The binder covers a largely helical surface of cytochrome c from Hyphomicrobiales, where small residues and methionines lie among polar and charged side chains. All structures and outcomes here, including every effect on binding, are computed predictions, not measurements.

Target sequence: MRRFLLSLSTLAIIAGVAHAGPVEDREALMKERGRLMGELGKMAKGEVAFDAAATLAALQTLQANAEKGLDVDGLWPAGSQGDTEASPKIWEDNAGFKAESEKYKSVVDAAVASAPADVAGLQAAMGSMGQECAACHQTYRVKK

Starting binder: MTVDEAIERVKNSPEFSDSLKRFLVNMLRKFGDRVLSHFEKLFSSDIDEDDAFYPILSLKSKLQ

The predicted pose of the binder on its target:
């Protein structure tokens, strides 16, 4: 099917267009994570009233986000560094990066399990998650 | 710097929300010298609200 001579060839371009790519996927995950941490932060700072149901829902969404982040090979495949904020250490110490991803997931799991009932509980959960965010960024992110 | 000087610096920051100022002042009043060096590091650079909030929040969890 010469598709161009036929249409089929839309298949090749569709395959390229249908997948956003690992850089876009991991950036979307980080953006979602930042948004949810920001929502929780407003309650933790007293900018909006504490809401236990909204807190748990946001933590559960962060948990799902952290689970997707465990697919390190899919999100940070070799050769995907490009001109991004990803440090070459992600690939130089790929096992260490995977271990950090798993550690962050476990901290988020504990935050969900704690089911914060007040601002103090939320602050403790966010302190633990924020520490892991900072540790990962110090080693595996370069600021442009 | 002293704890009282750090409190005044926080209160006078144009970049910090009132809620962040209250949180940080409370940390300085409750823990005093135990947190002071982290605030000195914080003041050594041009930082936004989140760059102040999350490190001090993490420190709070360790002090309890």
């Amino acid at each position: 099917m010469r598709r161009f001579l036929l249409s089929l060839s839309t298949l090749a371009i569709i395959a390229g267009v249908a997948h956003a790519g690992p850089v876009e996927d991991r950036e979307a995950l980080m953006k979602e994570r930042g948004r949810l941490m920001g929502e929780l932060g407003k309650m933790a700072k007293g900018e909006v009233a504490f809401d236990a149901a909204a807190t748990l829902a946001a933590l559960q969404t962060l948990q799902a986000n952290a689970e997707k982040g465990l697919d390190v090979d899919g999100l940070w495949p070799a050769g995907s560094q490009g001109d991004t904020e990803a440090s070459p250490k992600i690939w130089e110490d790929n096992a260490g990066f995977k271990a950090e991803s798993e550690k962050y997931k476990s901290v988020v799991d504990a935050a969900v399990a704690s089911a914060p009932a007040d601002v103090a509980g939320l602050q403790a959960a966010m302190g633990s998650m924020g520490q892991e965010c900072a540790a990962c960024h110090q080693t595996y992110r370069v600021k442009k | 710097m002293t704890v009282d000087e750090a409190i005044e610096r926080v209160k006078n920051s144009p970049e910090f929300s009132d809620s962040l100022k209250r949180f940080l002042v409370n940390m300085l009043r409750k823990f005093g010298d135990r947190v002071l060096s982290h605030f000195e590091k914080l003041f050594s650079s041009d930082i936004d609200e989140d760059d102040a909030f999350y490190p001090i929040l993490s420190l709070k969890s360790k002090l309890q």

At the start, the binder's fourth helix lays Tyr54 against target Met37 and Met126, and Leu57 against Gln123, Met126 and Gly127. Binder Leu20, Glu49 and Phe53 gather around target Lys45. Each variant is made from the incumbent, the best design so far, and compared with it. Mutations always refer to the binder.

## Variant 1: positions 57 and 58

Leu57Glu with Ser58Gln ranks lower than the starting design. Leu57 packs on target Gln123, Met126 and Gly127, while Ser58 rests on Gly127 and hydrogen-bonds to Gln131. The variant has no reliable placement on the target. A charge on this nonpolar patch, or a longer side chain against the glycine, could be responsible.

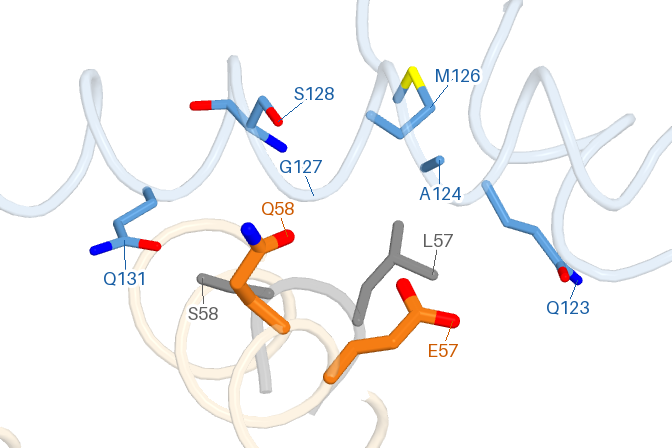
Ser58Gln and Leu57Glu near target Gln123, Met126, Gly127 and Gln131, with old side chains gray, new ones orange and target residues blue. Only one of the repeated predictions is pictured each time, with dashes for its possible hydrogen bonds; the text goes by what most predictions agree on, which may be fewer bonds.

## Variant 2: positions 19, 57, 58 and 62

Together, Ser19His, Leu57His, Ser58Lys and Lys62Gln are predicted to be damaging. They remove the serine that hydrogen-bonds to target Glu47, change a lysine that only grazes Gln131, and again put larger polar groups over Gly127. Crowding is plausible, but no dependable complex emerges to show it.

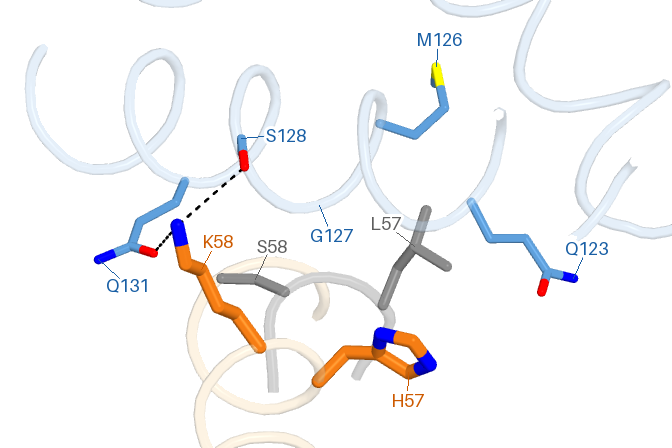
Ser58Lys and Leu57His beside target Gln123, Met126, Gly127 and Gln131.

## Variant 3: positions 53 and 62

The variant carrying Phe53Glu and Lys62His ranks lower, and its docking is uncertain. In the incumbent, Phe53 packs on target Lys45. Glutamate might seem a natural partner, but much of a lysine is hydrocarbon, and covering that stem may matter more here than pairing with its charge. Lys62His could also contribute.

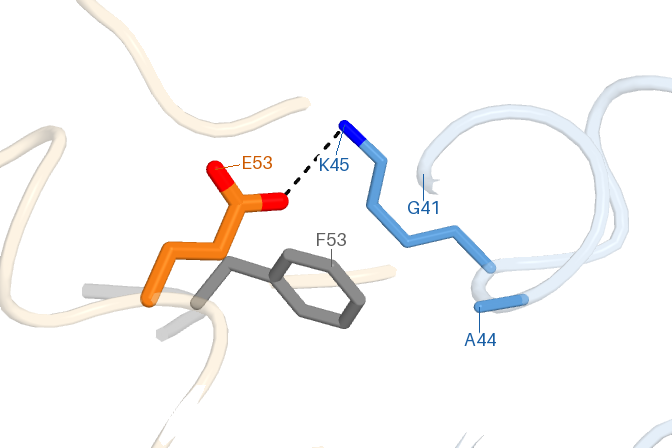
Phe53Glu with target Gly41, Ala44 and Lys45.

## Variant 4: positions 19, 20, 58 and 62

Ser19Asp, Leu20Glu, Ser58His and Lys62Leu give a lower-ranking design. Binder Ser19 and Leu20 both pack on target Lys45, and Ser19 also bonds to Glu47, which could repel the new acids. His58 adds bulk where serine meets Gly127. With the binder's position unresolved, these possibilities cannot be separated.

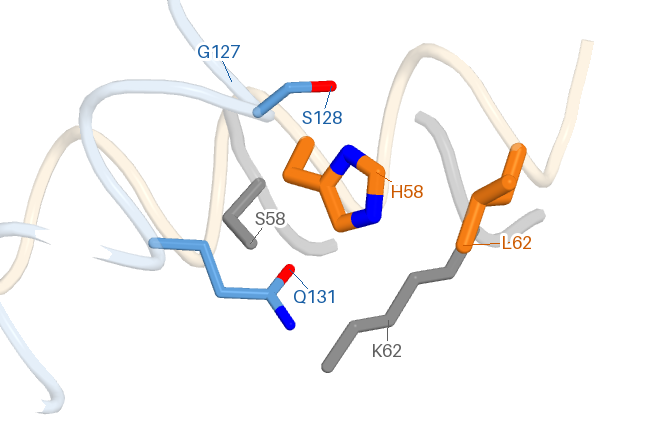
Ser58His and Lys62Leu near target Gly127, Ser128 and Gln131.

## Variant 5: positions 49 and 62

The pair Glu49Gln and Lys62Asn is predicted to be damaging. Binder Glu49 forms a salt bridge with target Lys45 while lying near the like-charged Glu47. A neutral amide gives up both attraction and repulsion. No trustworthy pose results, which suggests the bridge is worth having, although the second mutation clouds that inference.

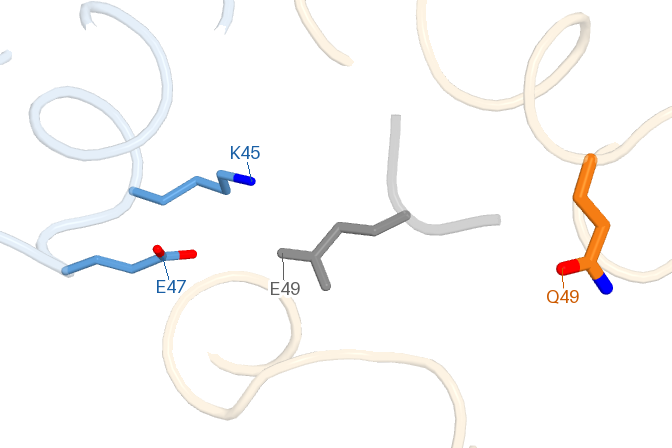
Glu49Gln, overlaid on the earlier design's pose, with target Lys45 and Glu47.

## Variant 6: positions 49 and 50

Combining Glu49Asp with Asp50Leu lowers the ranking and leaves the binding geometry undetermined. Aspartate keeps the charge at 49 but is one carbon shorter, so it may not reach target Lys45. Binder Asp50 has no steady target contact, and the effect of leucine there is unclear.

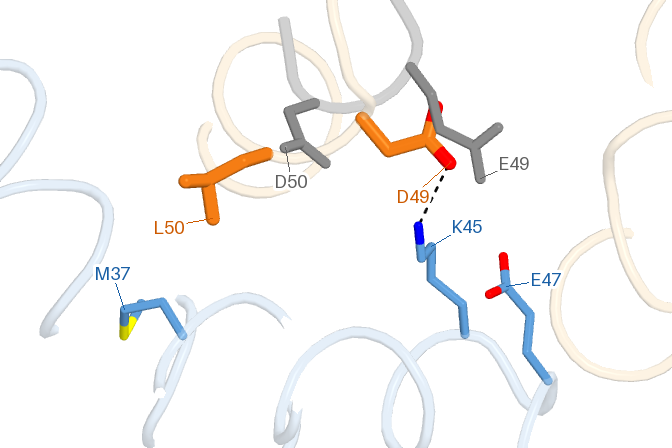
Glu49Asp and Asp50Leu near target Met37, Lys45 and Glu47.

## Variant 7: positions 50 and 53

Asp50Phe plus Phe53Ile ranks below the incumbent. The ring that packs on target Lys45 gives way to a side chain branched close to the backbone, and a large ring replaces a noncontacting aspartate. Either shape may fit poorly, but the modelled complex is too uncertain to tell.

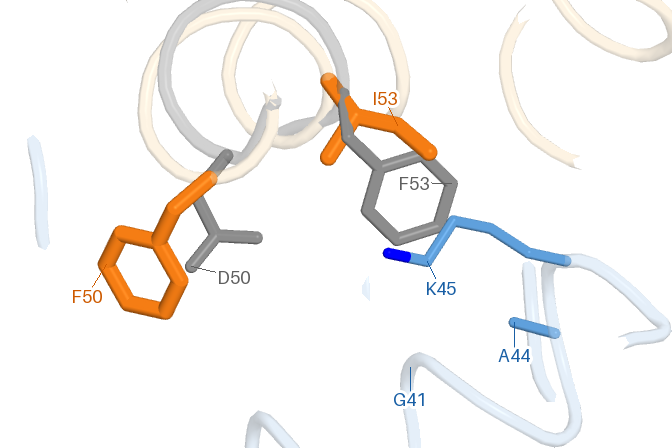
Asp50Phe and Phe53Ile, overlaid on the earlier design's pose, with target Gly41, Ala44 and Lys45.

## Variant 8: positions 19, 23, 57 and 62

The set Ser19Glu, Phe23Lys, Leu57Trp and Lys62His is predicted to be damaging, with no convincing arrangement on the target. Tryptophan may be too large for leucine's place against target Gln123 and Met126, and Glu19 brings an acid toward Glu47. Binder Phe23 only brushes Gln123, though it could support the binder's fold.

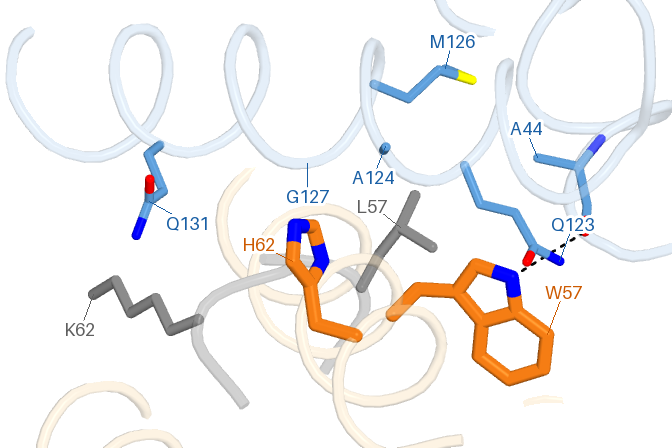
Leu57Trp and Lys62His near target Gln123, Met126, Gly127 and Gln131.

## Variant 9: positions 51 and 58

Asp51Glu with Ser58Ala ranks higher and becomes the incumbent. Asp51 has no steady partner, whereas the longer Glu51 forms a salt bridge with target Lys143. Ala58 gives up serine's hydrogen bond to Gln131 but packs on both Gly127 and Gln131. That bond therefore seems dispensable, and a methyl group appears to suit the close approach to glycine. Either mutation may account for the gain.

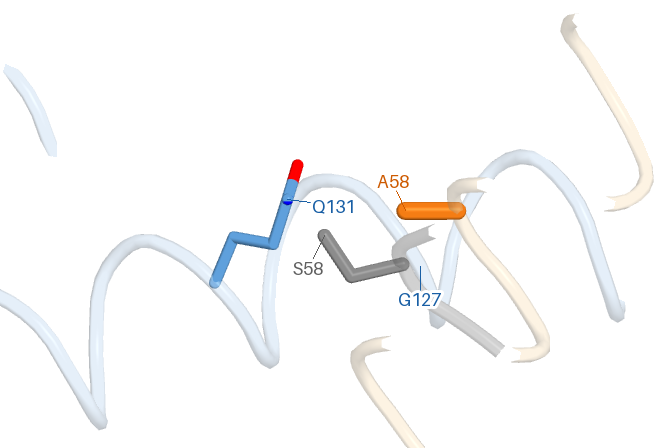
Ser58Ala against target Gly127 and Gln131.

## Variant 10: positions 54 and 58

With Tyr54Thr and Ala58Asn, the design ranks far lower and cannot be placed with confidence. The incumbent's Tyr54 packs on target Met37, Met126 and Gly130. Threonine removes that ring and branches near the backbone, while asparagine enlarges the residue facing Gly127. The result fits the other poor outcomes with larger residues at 58, without isolating that cause.

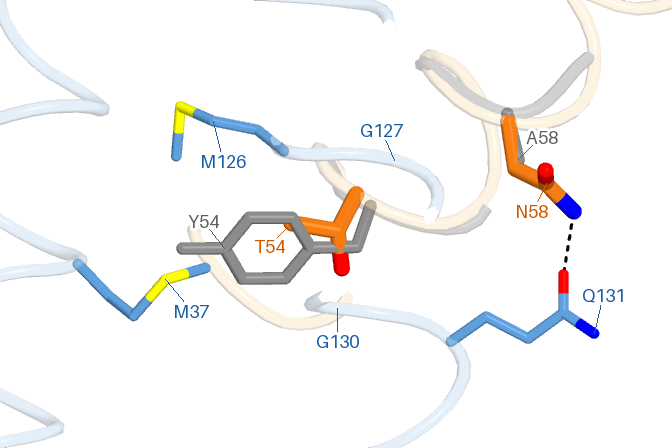
Tyr54Thr and Ala58Asn near target Met37, Met126, Gly127, Gly130 and Gln131.

## Variant 11: positions 47, 50, 53 and 54

Ile47Phe, Asp50Ile, Phe53Leu and Tyr54Gly are jointly predicted to be advantageous, and all are carried forward. Two binder positions without steady contacts acquire them: Phe47 packs on target Ala134 and Gln138, and Ile50 on Met37. Leu53 keeps the contact with Lys45 and adds Gly41. Gly54 trades tyrosine's packing for light touches on Met126, Gly127, Gly130 and Gln131.

Elsewhere, binder Ser19 gains a hydrogen bond to target Lys45, Phe23 packs on that lysine, and Glu51 hydrogen-bonds to His137. Removing the side chain at 54 may let the helix settle against the target's glycines in a way threonine would not, but the credit belongs to the group.

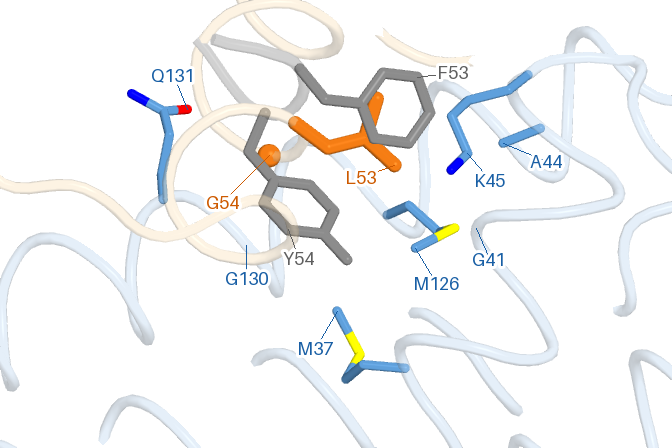
Tyr54Gly and Phe53Leu with target Met37, Gly41, Lys45, Met126 and Gly130.

## Variant 12: positions 45 and 51

Ser45Ile with Glu51Lys is predicted to be severely damaging. In the incumbent, binder Glu51 packs on and hydrogen-bonds to target His137 and forms salt bridges with Arg141 and Lys143. Binder Ser45 merely skims Gln138. Putting a positive charge into that basic cluster is the likelier reason that no credible pose remains.

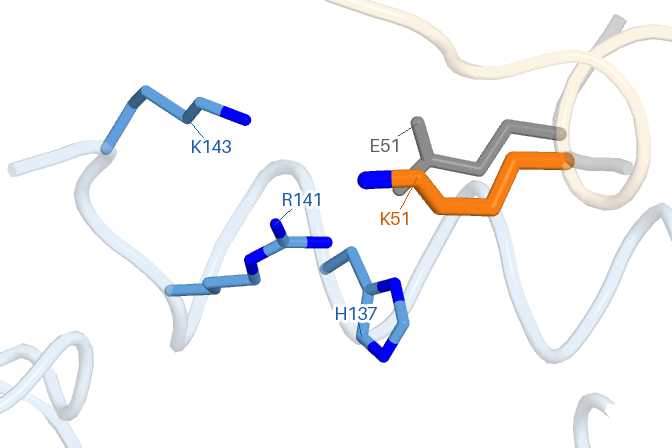
Glu51Lys with target His137, Arg141 and Lys143.

## Variant 13: positions 20 and 61

Leu20Phe and Ser61Thr raise the ranking, making a new incumbent. Phe20 packs on target Lys45 as leucine does, perhaps covering its stem more broadly, while binder Ser19 stops packing there. Threonine's extra methyl group turns a glancing contact with target Ala124 into packing. Both may improve the nonpolar fit, though their shares are unknown.

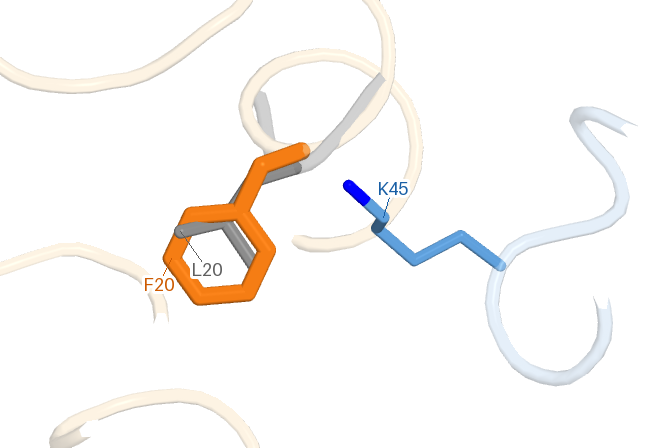
Leu20Phe beside target Lys45.

## Variant 14: positions 15 and 20

The variant with Glu15Asp and Phe20Thr ranks lower. Neither acid at binder position 15 holds a steady target contact. Thr20 replaces packing on target Lys45 with a hydrogen bond to it, Leu53 loses Gly41, and Ile50 regains a contact with Met37 that the incumbent lacks. The new bond seems a poor exchange for the ring, perhaps because water already satisfies an exposed lysine tip.

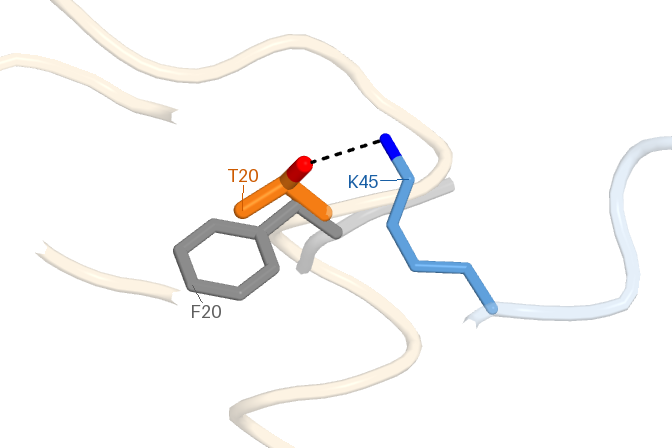
Phe20Thr beside target Lys45.

## Variant 15: positions 48 and 51

Asp48Asn with Glu51Pro ranks far lower, and the prediction finds no settled binding mode. Binder Asp48 makes only a marginal contact with target Lys143, but Glu51 engages His137, Arg141 and Lys143. The variant removes both negative charges near this cluster, and proline may also disturb the binder's helix.

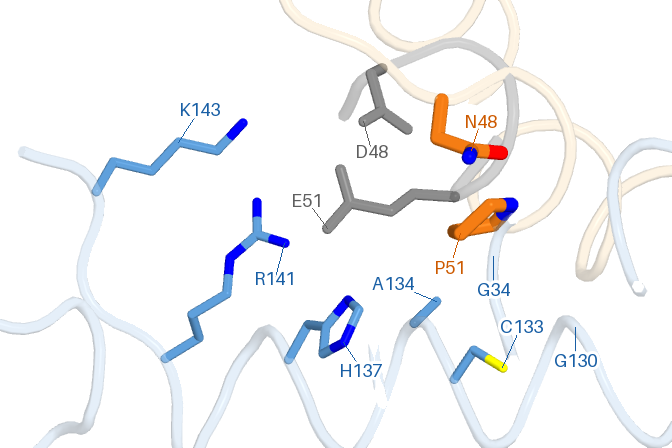
Glu51Pro and Asp48Asn near target Ala134, His137, Arg141 and Lys143.

## Variant 16: positions 20, 47, 58 and 61

Phe20Leu, Phe47Leu, Ala58Gly and Thr61Ala are together predicted to be strongly damaging. Leu20 still packs on target Lys45 and Ala61 on Ala124, while Glu51 gains packing on His137. However, Leu47 keeps only Gln138, losing Ala134, and Gly58 scarcely reaches Gly127 and Gln131. Every side chain shrinks, so thinner packing may add up to the large loss. Glycine may also loosen the helix.

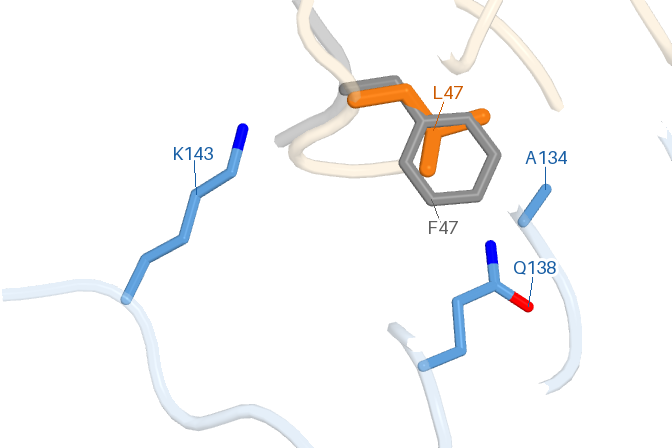
Phe47Leu with target Ala134, Gln138 and Lys143.

## Variant 17: positions 47 and 49

Phe47Glu with Glu49Trp ranks lower. The binder's new glutamate makes no steady contact where phenylalanine packs on target Ala134 and Gln138. Trp49 packs on Gly38, Gly41 and Lys45, at the cost of the salt bridge.

The surroundings shift too. Binder Glu15 gains packing and a backbone hydrogen bond with target Glu47, and Phe16 packs on Lys45. Meanwhile, Ser19 and Phe23 lose their respective hydrogen bond and packing with Lys45, and Asp46 loses its backbone bond to Lys143. The new contacts apparently do not make up for those displaced.

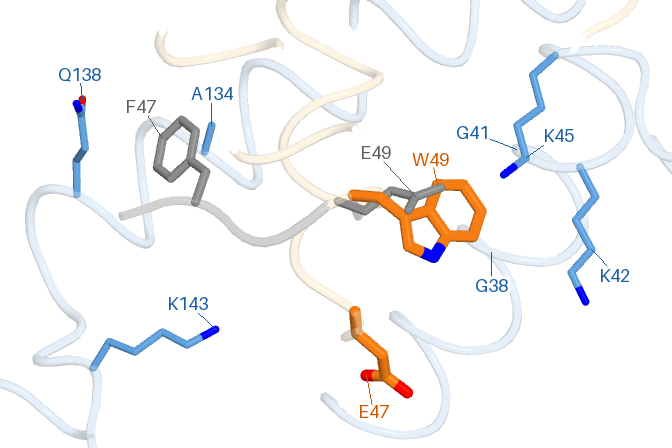
Glu49Trp and Phe47Glu with target Gly38, Gly41, Lys45, Ala134 and Gln138.

## The final design

Variant 13 is the best overall, ranking far above the start with a confidently predicted interface. It carries Leu20Phe, Ile47Phe, Asp50Ile, Asp51Glu, Phe53Leu, Tyr54Gly, Ser58Ala and Ser61Thr.

Final binder: MTVDEAIERVKNSPEFSDSFKRFLVNMLRKFGDRVLSHFEKLFSSDFDEIEALGPILALKTKLQ

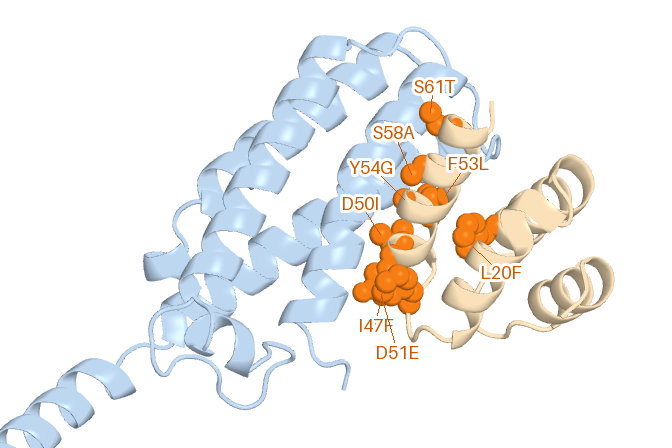
The whole final complex, with the target pale blue, the binder pale orange and side chains that differ from the start as orange spheres.

## What the predictions favor

Because mutations come in groups, preferences at single positions are inferences. Around target Lys45, the predictions favor nonpolar cover from binder Phe20, Phe23 and Leu53, with a salt bridge from Glu49 and a hydrogen bond from Ser19. At target His137, Arg141 and Lys143, they favor a long acidic side chain, binder Glu51, with the backbone of Asp46 also bonding to Lys143. Binder Phe47 supplies an aromatic ring over target Ala134 and Gln138.

Along the target helix bearing Gly127 and Gly130, compact residues are preferred: binder Gly54, Ala58 and, against Ala124, Thr61. Binder Leu57 packs on target Gln123 and Met126, Lys60 hydrogen-bonds to Gln123, and Pro55 rests on Ala134. Ile50 is retained, but its contact with target Met37 comes and goes.

The predictions disfavor variants that make binder position 58 bulkier or reduce it to glycine, replace Leu57 with polar or very large residues, or put acids at 20, 47 or 53. Above all, they argue against giving up the glutamate at 51, and they also favor keeping the one at 49.